# Designing a minibinder against an AIG2-like protein

The target is a gamma-glutamylcyclotransferase AIG2-like domain-containing protein from Aurantimonadaceae.

Target sequence: MTDYIAFYGSLMERANDPAAPSRTGLSRYISPCRIAGVLRDHGAYPGFFPPDNAPRGSVQSEIVKAELHELVGPEAFEIFDRYENYDPRNEAASLYVRRRIRLLAPEIEAWVYVSQLSPMDPRVPGDDWAAFRGGCL

Starting binder sequence: MDDWLEYFSLEELFERAAELAKKVDNKRLRDQFYSLLKYYKKYGDDEEYREDLRKTIIIIIRRFIAILQ

A model of the two together, with the target as the first chain:
């Protein structure tokens, strides 16, 4: 079974961030994707916040621009979780938590790192971290 | 690990976090602490932000402690 992860920050291929771990042997880029929610600027890194309530007719302006990747290696979660400061055995001491979320486009489930940091931090313009940080890393 | 962190002032929490940050070899976590410290220096006197700063710094301290132990 193919397992998917959506990246919206420094782990995106288009972010080209030298401080991020290599994805070689862990994940493979597939396409752009869209996730319901917002991105907030935590300073050095973004954070994804899903909608608090998502009844039918939710505001369409809350769409995060992300990348869909296929998980290909058995060590992917160990390496990505460590980088994201997520401990699945101790979510209270985690900066981000990994959740299965149904994407808006394509309509499939993917793993997404959800921020546990401040929801009061400024919204990332356009919910697009790569565009916001621009060009050089 | 005790939840005793809720009994400390916001000021004490940031002082403690600064001490822990010196001991941790985790760039992303330290970057996040320093980003939060900047917000604290700017907004720490604004009552609207204090509870949120407290919640966030407690998560960071818990993460520092978990990594060191």
């Amino acid at each position: 079974m193919t397992d998917y992860i959506a990246f919206y920050g420094s782990l995106m291929e288009r972010a080209n961030d030298p401080a991020a771990p290599s994805r070689t042997g862990l994940s493979r880029y597939i396409s752009p994707c869209r996730i319901a929610g917002v991105l907030r600027d935590h300073g050095a890194y973004p954070g994804f916040f899903p909608p608090d309530n998502a009844p039918r007719g939710s505001v369409q302006s809350e769409i995060v621009k992300a990348e869909l990747h296929e998980l290909v290696g058995p060590e992917a979660f160990e390496i990505f979780d460590r980088y994201e400061n997520y401990d699945p055995r101790n979510e209270a001491a985690s900066l981000y938590v990994r959740r299965r979320i149904r994407l808006l486009a394509p309509e499939i489930e993917a793993w997404v790192y959800v921020s546990q940091l401040s929801p009061m931090d400024p919204r990332v313009p356009g919910d697009d971290w790569a565009a916001f940080r621009g060009g050089c890393l | 690990m005790d939840d005793w962190l809720e009994y400390f002032s916001l000021e004490e929490l940031f002082e403690r976090a600064a001490e822990l940050a010196k001991k941790v070899d985790n760039k992303r976590l330290r970057d996040q602490f320093y980003s939060l410290l900047k917000y604290y220096k700017k907004y720490g006197d604004d009552e609207e932000y204090r509870e949120d700063l407290r919640k966030t710094i407690i998560i960071i301290i818990r993460r520092f402690i978990a990594i060191l132990q």

All structures and outcomes here are computed rather than measured, with each effect judged by comparing predicted interfaces.

1. What happens when binder Tyr39, in helix 2, changes to Lys? The design ranks better. The tyrosine only grazes target Asp121, whereas the lysine forms a salt bridge with it and a hydrogen bond to target Ser118. A positive charge probably suits this acidic spot. Lys39 is carried forward, and this design becomes the parent, the best so far, on which new substitutions are made.

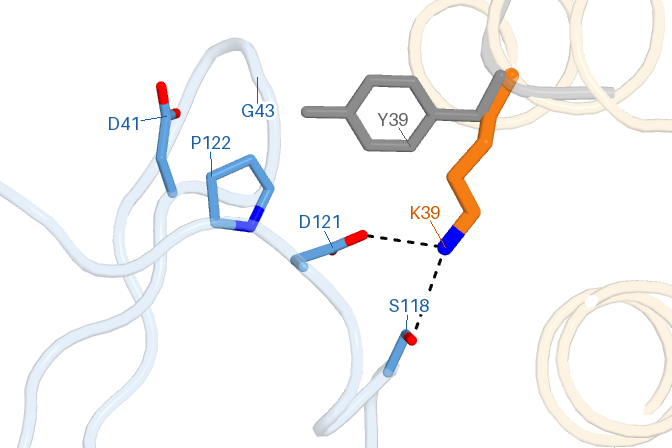
Tyr39 to Lys, with the old side chain in gray, the new one in orange, and target residues including Ser118 and Asp121 in blue. Only one of the repeated predictions is pictured each time, with dashes for its possible hydrogen bonds; only those that persist from model to model count as bonds in the text.

2. Does Ser35 to Thr, also in helix 2, make a difference? Predicted affinity hardly moves, so the parent stays. Either residue lies lightly against the target loop of His42, Gly43 and Ala44, and the added methyl group appears to find little to do.

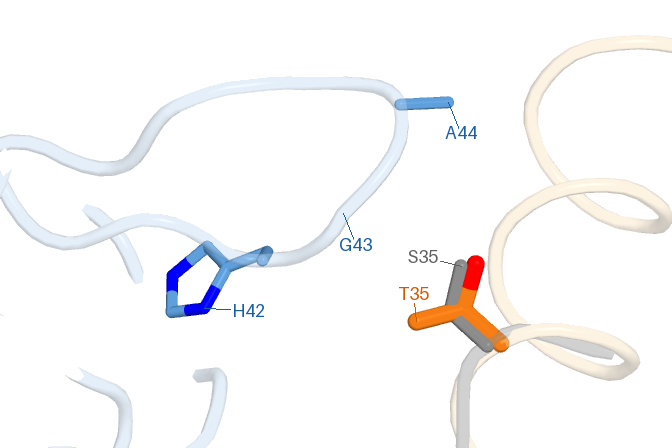
Ser35 to Thr beside target His42, Gly43 and Ala44.

3. How does helix 2 take Leu29 to Ala together with Gln32 to Ala? The pair is predicted to be harmless, but is not kept. Both positions give up most of their packing against target Leu95, and position 32 loses a hydrogen bond to the backbone of target His42. Binder Ser35 bonds to that backbone instead, which may compensate.

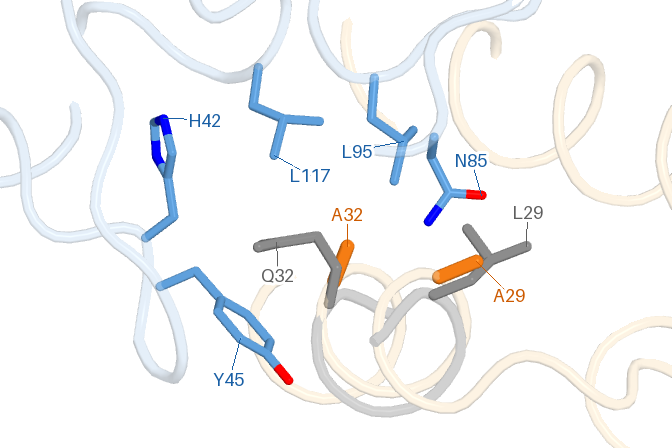
Leu29 to Ala and Gln32 to Ala, with target His42, Asn85, Leu95 and Leu117.

4. What about Asp3 to Glu, in a loop at the start of the binder? The ranking is essentially unchanged, and Asp3 remains. Neither acid makes lasting contact with the target, so the extra length presumably matters little.

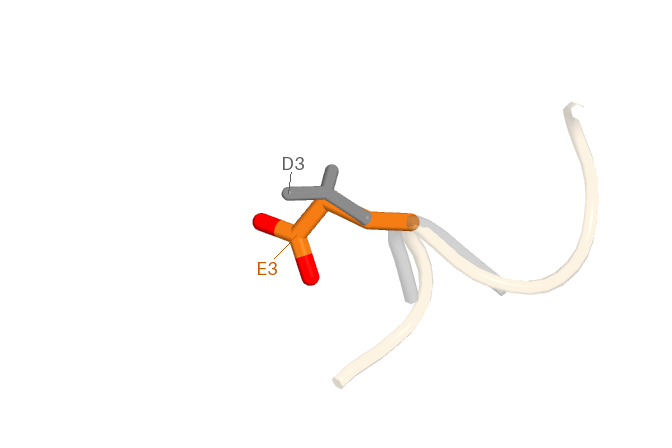
Asp3 to Glu, with no target residue near enough to draw.

5. What follows from Glu48 to Pro and Ile59 to Asn, both in helix 3? The design is predicted to bind far worse and is dropped. Position 48 only brushes target Met120 either way. Ile59 rests against target Leu95 and Gln116, while asparagine trades that packing for hydrogen bonds to the target backbone at Ser94 and Gln116. Lost hydrophobic contact could be responsible, as could proline disturbing the helix; the two are not separated here.

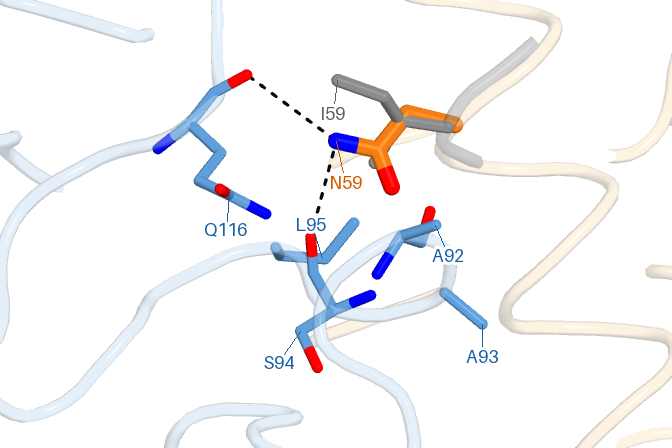
Ile59 to Asn near target Ser94, Leu95 and Gln116.

6. How does Gln32 to Asn in helix 2 fare alongside Arg63 to Gln in helix 3? Predicted affinity decreases sharply, and neither is kept. The shorter Asn32 loses the bond to the backbone of target His42. Gln63 still meets target Leu95 and bonds to the backbone of target Ala93, but lacks arginine's hydrogen bond to target Asn85, which also parts from binder Asn26. Letting go of Asn85 is a plausible cause, though neither substitution can be blamed alone.

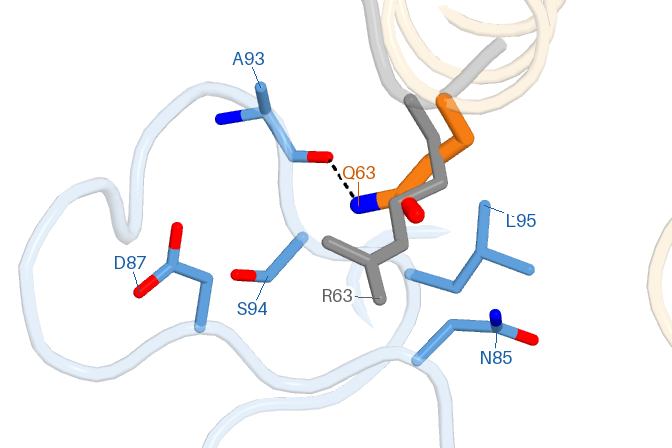
Arg63 to Gln near target Asn85, Ala93 and Leu95.

7. What does Gln32 to Ala do by itself? It is predicted to be harmless, leaving the parent in place. The bond to the backbone of target His42 goes, as does close packing with target Leu95 and Leu117, and binder Ser35 again takes over the backbone bond. The glutamine therefore seems dispensable, which casts suspicion on position 63 in the previous design.

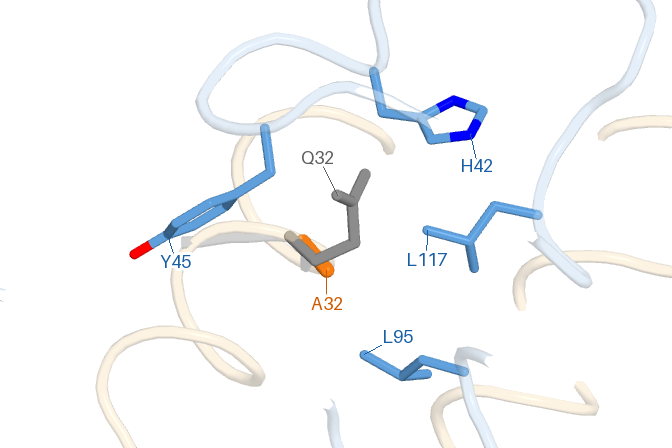
Gln32 to Ala among target His42, Tyr45, Leu95 and Leu117.

8. Does the target distinguish Thr56 to Val in helix 3? The design ranks level with the parent and is not adopted. The similarly shaped valine preserves packing against target Leu117 and also touches target Ser118, suggesting that shape matters more here than the hydroxyl.

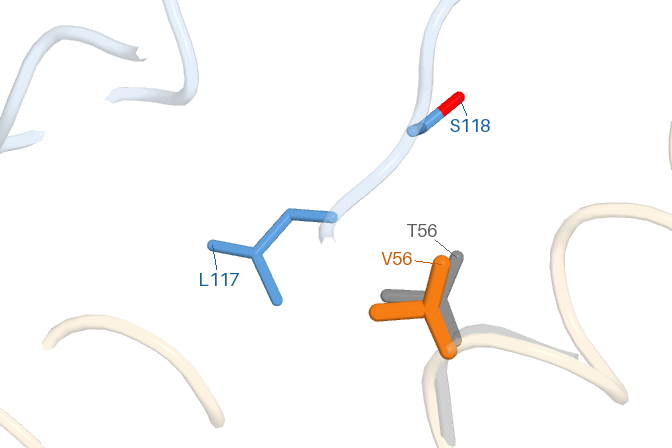
Thr56 to Val beside target Leu117 and Ser118.

9. What is the effect of Tyr49 to Thr in the same helix? Predicted affinity stays about the same, and so Tyr49 remains. Threonine cannot reach target Met120, on which the ring rests, and binder Lys39 loses its hydrogen bond to target Ser118. Neither contact appears essential.

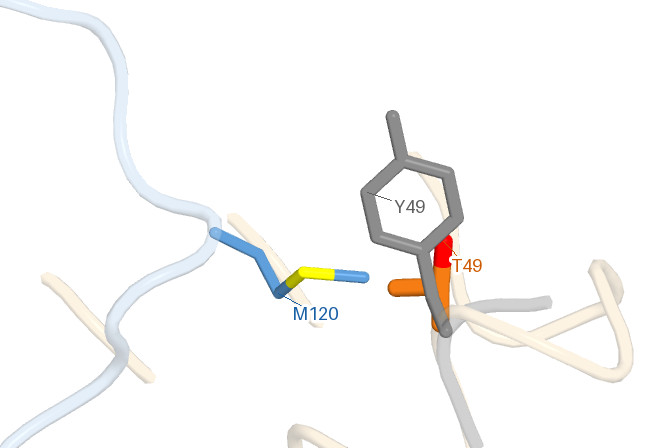
Tyr49 to Thr with target Met120.

10. How does Arg63 to Trp play out in helix 3? This substitution is predicted to be very harmful and is discarded. The ring lies against target Asn85 and Tyr86 and bonds to the backbone of target Ala93, but arginine's hydrogen bond to Asn85 and its packing with target Leu95 disappear. Binder Asn26 also loses its bond to Asn85, as in design 6. The long, charged arginine seems to support a polar network that a rigid ring cannot.

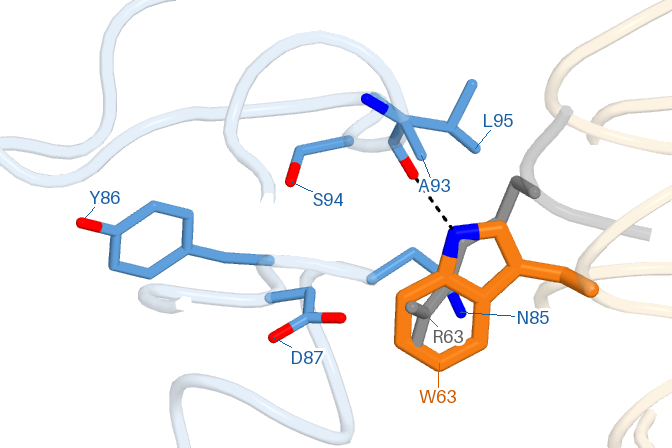
Arg63 to Trp near target Asn85, Tyr86, Ala93 and Leu95.

11. What comes of Asp52 to His, earlier in helix 3? The design ranks worse, so Asp52 stays. Aspartate hydrogen-bonds to target Ser118, while histidine merely leans on target Pro119 and Met120. Binder Lys39 also loses its salt bridge to target Asp121 and its bond to Ser118. The small acid may help organize this polar cluster.

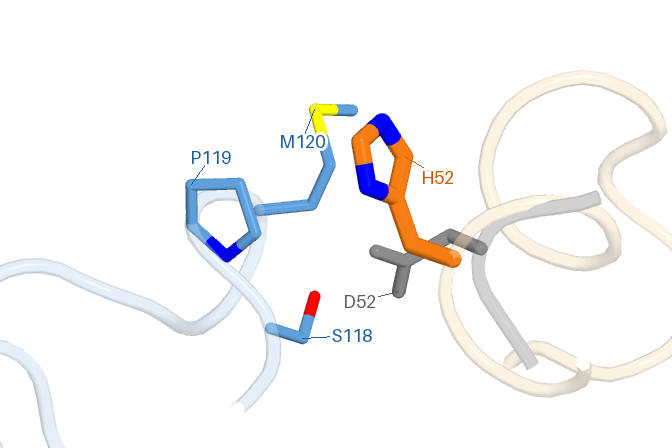
Asp52 to His beside target Ser118, Pro119 and Met120.

12. Does Ile67 to Gln, near the end of helix 3, matter? It is predicted to be harmless, and is not carried forward. Isoleucine only skims target Asn85 and glutamine makes no stable contact, as fits a position at the edge of the interface.

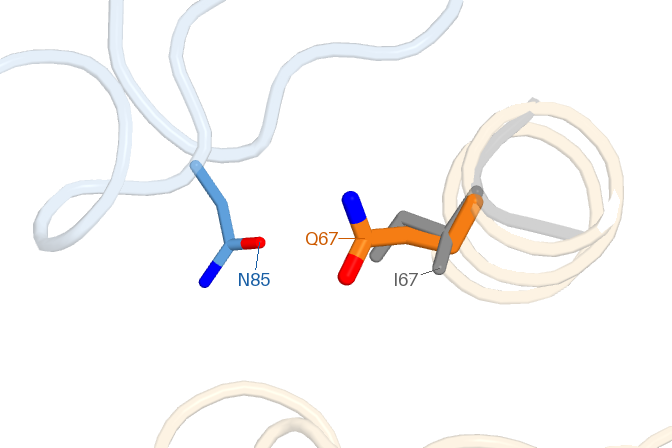
Ile67 to Gln with target Asn85.

13. What does helix 3 make of Ile59 to Tyr? Predicted affinity decreases, and the parent stands. Tyrosine keeps contact with target Gln116 but settles against target Ala92 in place of Leu95. Across the interface, binder Asp31 parts from target Tyr45. Both replacements for Ile59 abandon Leu95, so a compact hydrophobic side chain probably fits best.

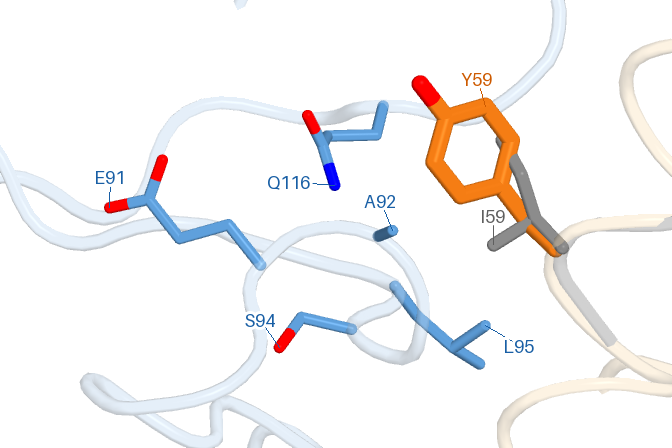
Ile59 to Tyr near target Ala92, Leu95 and Gln116.

14. What results from Arg28 to Asp in helix 2 with Thr56 to Gln in helix 3? The design ranks far worse and is set aside. In the parent, Arg28 lies along target Tyr45 and Tyr83 and forms a salt bridge with target Glu84, while Thr56 meets target Leu117. The variant cannot be placed reliably, so its contacts are unknown. Repulsion between Asp28 and Glu84 is a reasonable guess, but Gln56 may contribute.

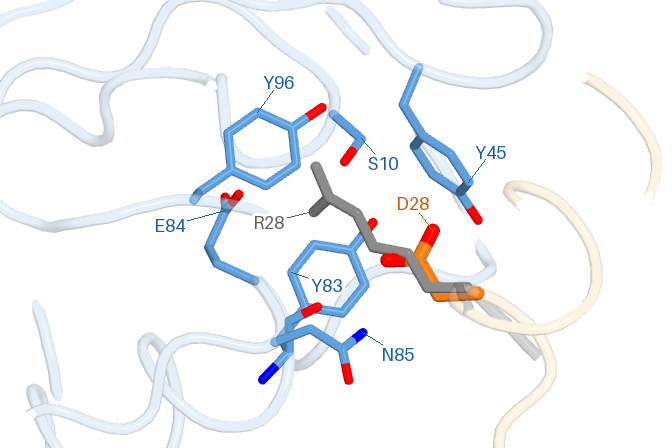
Arg28 to Asp, overlaid on the parent's pose, with target Tyr45, Tyr83 and Glu84.

15. And Leu29 to Lys in helix 2 with Arg63 to Glu in helix 3? This design is predicted to bind far worse, and neither substitution survives. No trustworthy binding position emerges. Judging from the parent, lysine would put a charge beside the target's hydrophobic Leu95, and glutamate could not donate a hydrogen bond to target Asn85. Either could hurt.

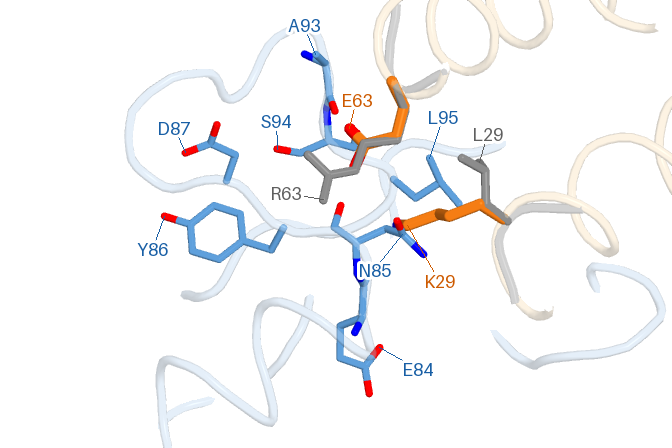
Leu29 to Lys and Arg63 to Glu, overlaid on the parent's pose, with target Glu84, Asn85, Asp87 and Leu95.

16. What do Asp2 to Tyr in the opening loop and Leu36 to Tyr in helix 2 bring? Together they are predicted to be helpful, and both are kept. Position 2 has no lasting target contact before or after. Neither does Leu36, but Tyr36 nestles against target His42, Leu117, Ser118 and Asp121, hydrogen-bonding to His42, Asp121 and the Ser118 backbone. Binder Lys39 gains a bond to the backbone of target Asp41, while binder Asp31 leaves target Tyr45. By bridging two target loops, Tyr36 is the likelier source of the gain, although it is not tested alone.

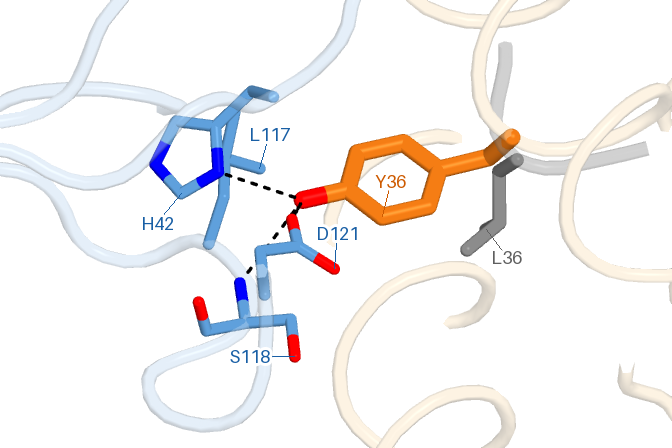
Leu36 to Tyr among target His42, Leu117, Ser118 and Asp121.

Design 16 is the best overall, carrying Asp2 to Tyr, Leu36 to Tyr and Tyr39 to Lys. It ranks far better than the start, and its interface is predicted with confidence.

Final binder sequence: MYDWLEYFSLEELFERAAELAKKVDNKRLRDQFYSYLKKYKKYGDDEEYREDLRKTIIIIIRRFIAILQ

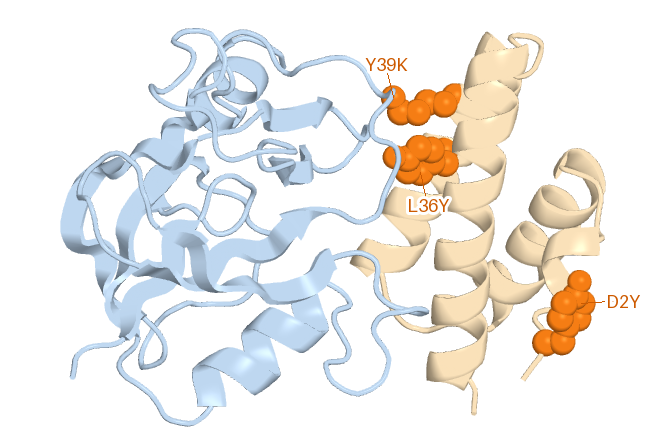
The final complex, with the target in pale blue, the binder in pale orange, and side chains that differ from the start as orange spheres.

The predictions favor a binder whose second and third helices cover two patches. Around target His42, Ser118 and Asp121, they favor a positive lysine at binder position 39, a small acid at 52 and, probably, a hydrogen-bonding aromatic at 36. Around target Glu84, Asn85 and Leu95, they favor arginine at binder position 63 and a compact hydrophobic residue at 59, with less direct support for arginine at 28. Binder positions 29, 32, 35, 49 and 56 tolerate the smaller or similar residues of the harmless designs, without gain. The changes to avoid are tryptophan at 63, tyrosine at 59 and histidine at 52. Reversing the charge of Arg28 or Arg63, placing asparagine at 59 and putting proline in helix 3 also look risky, though each appears only in a paired substitution.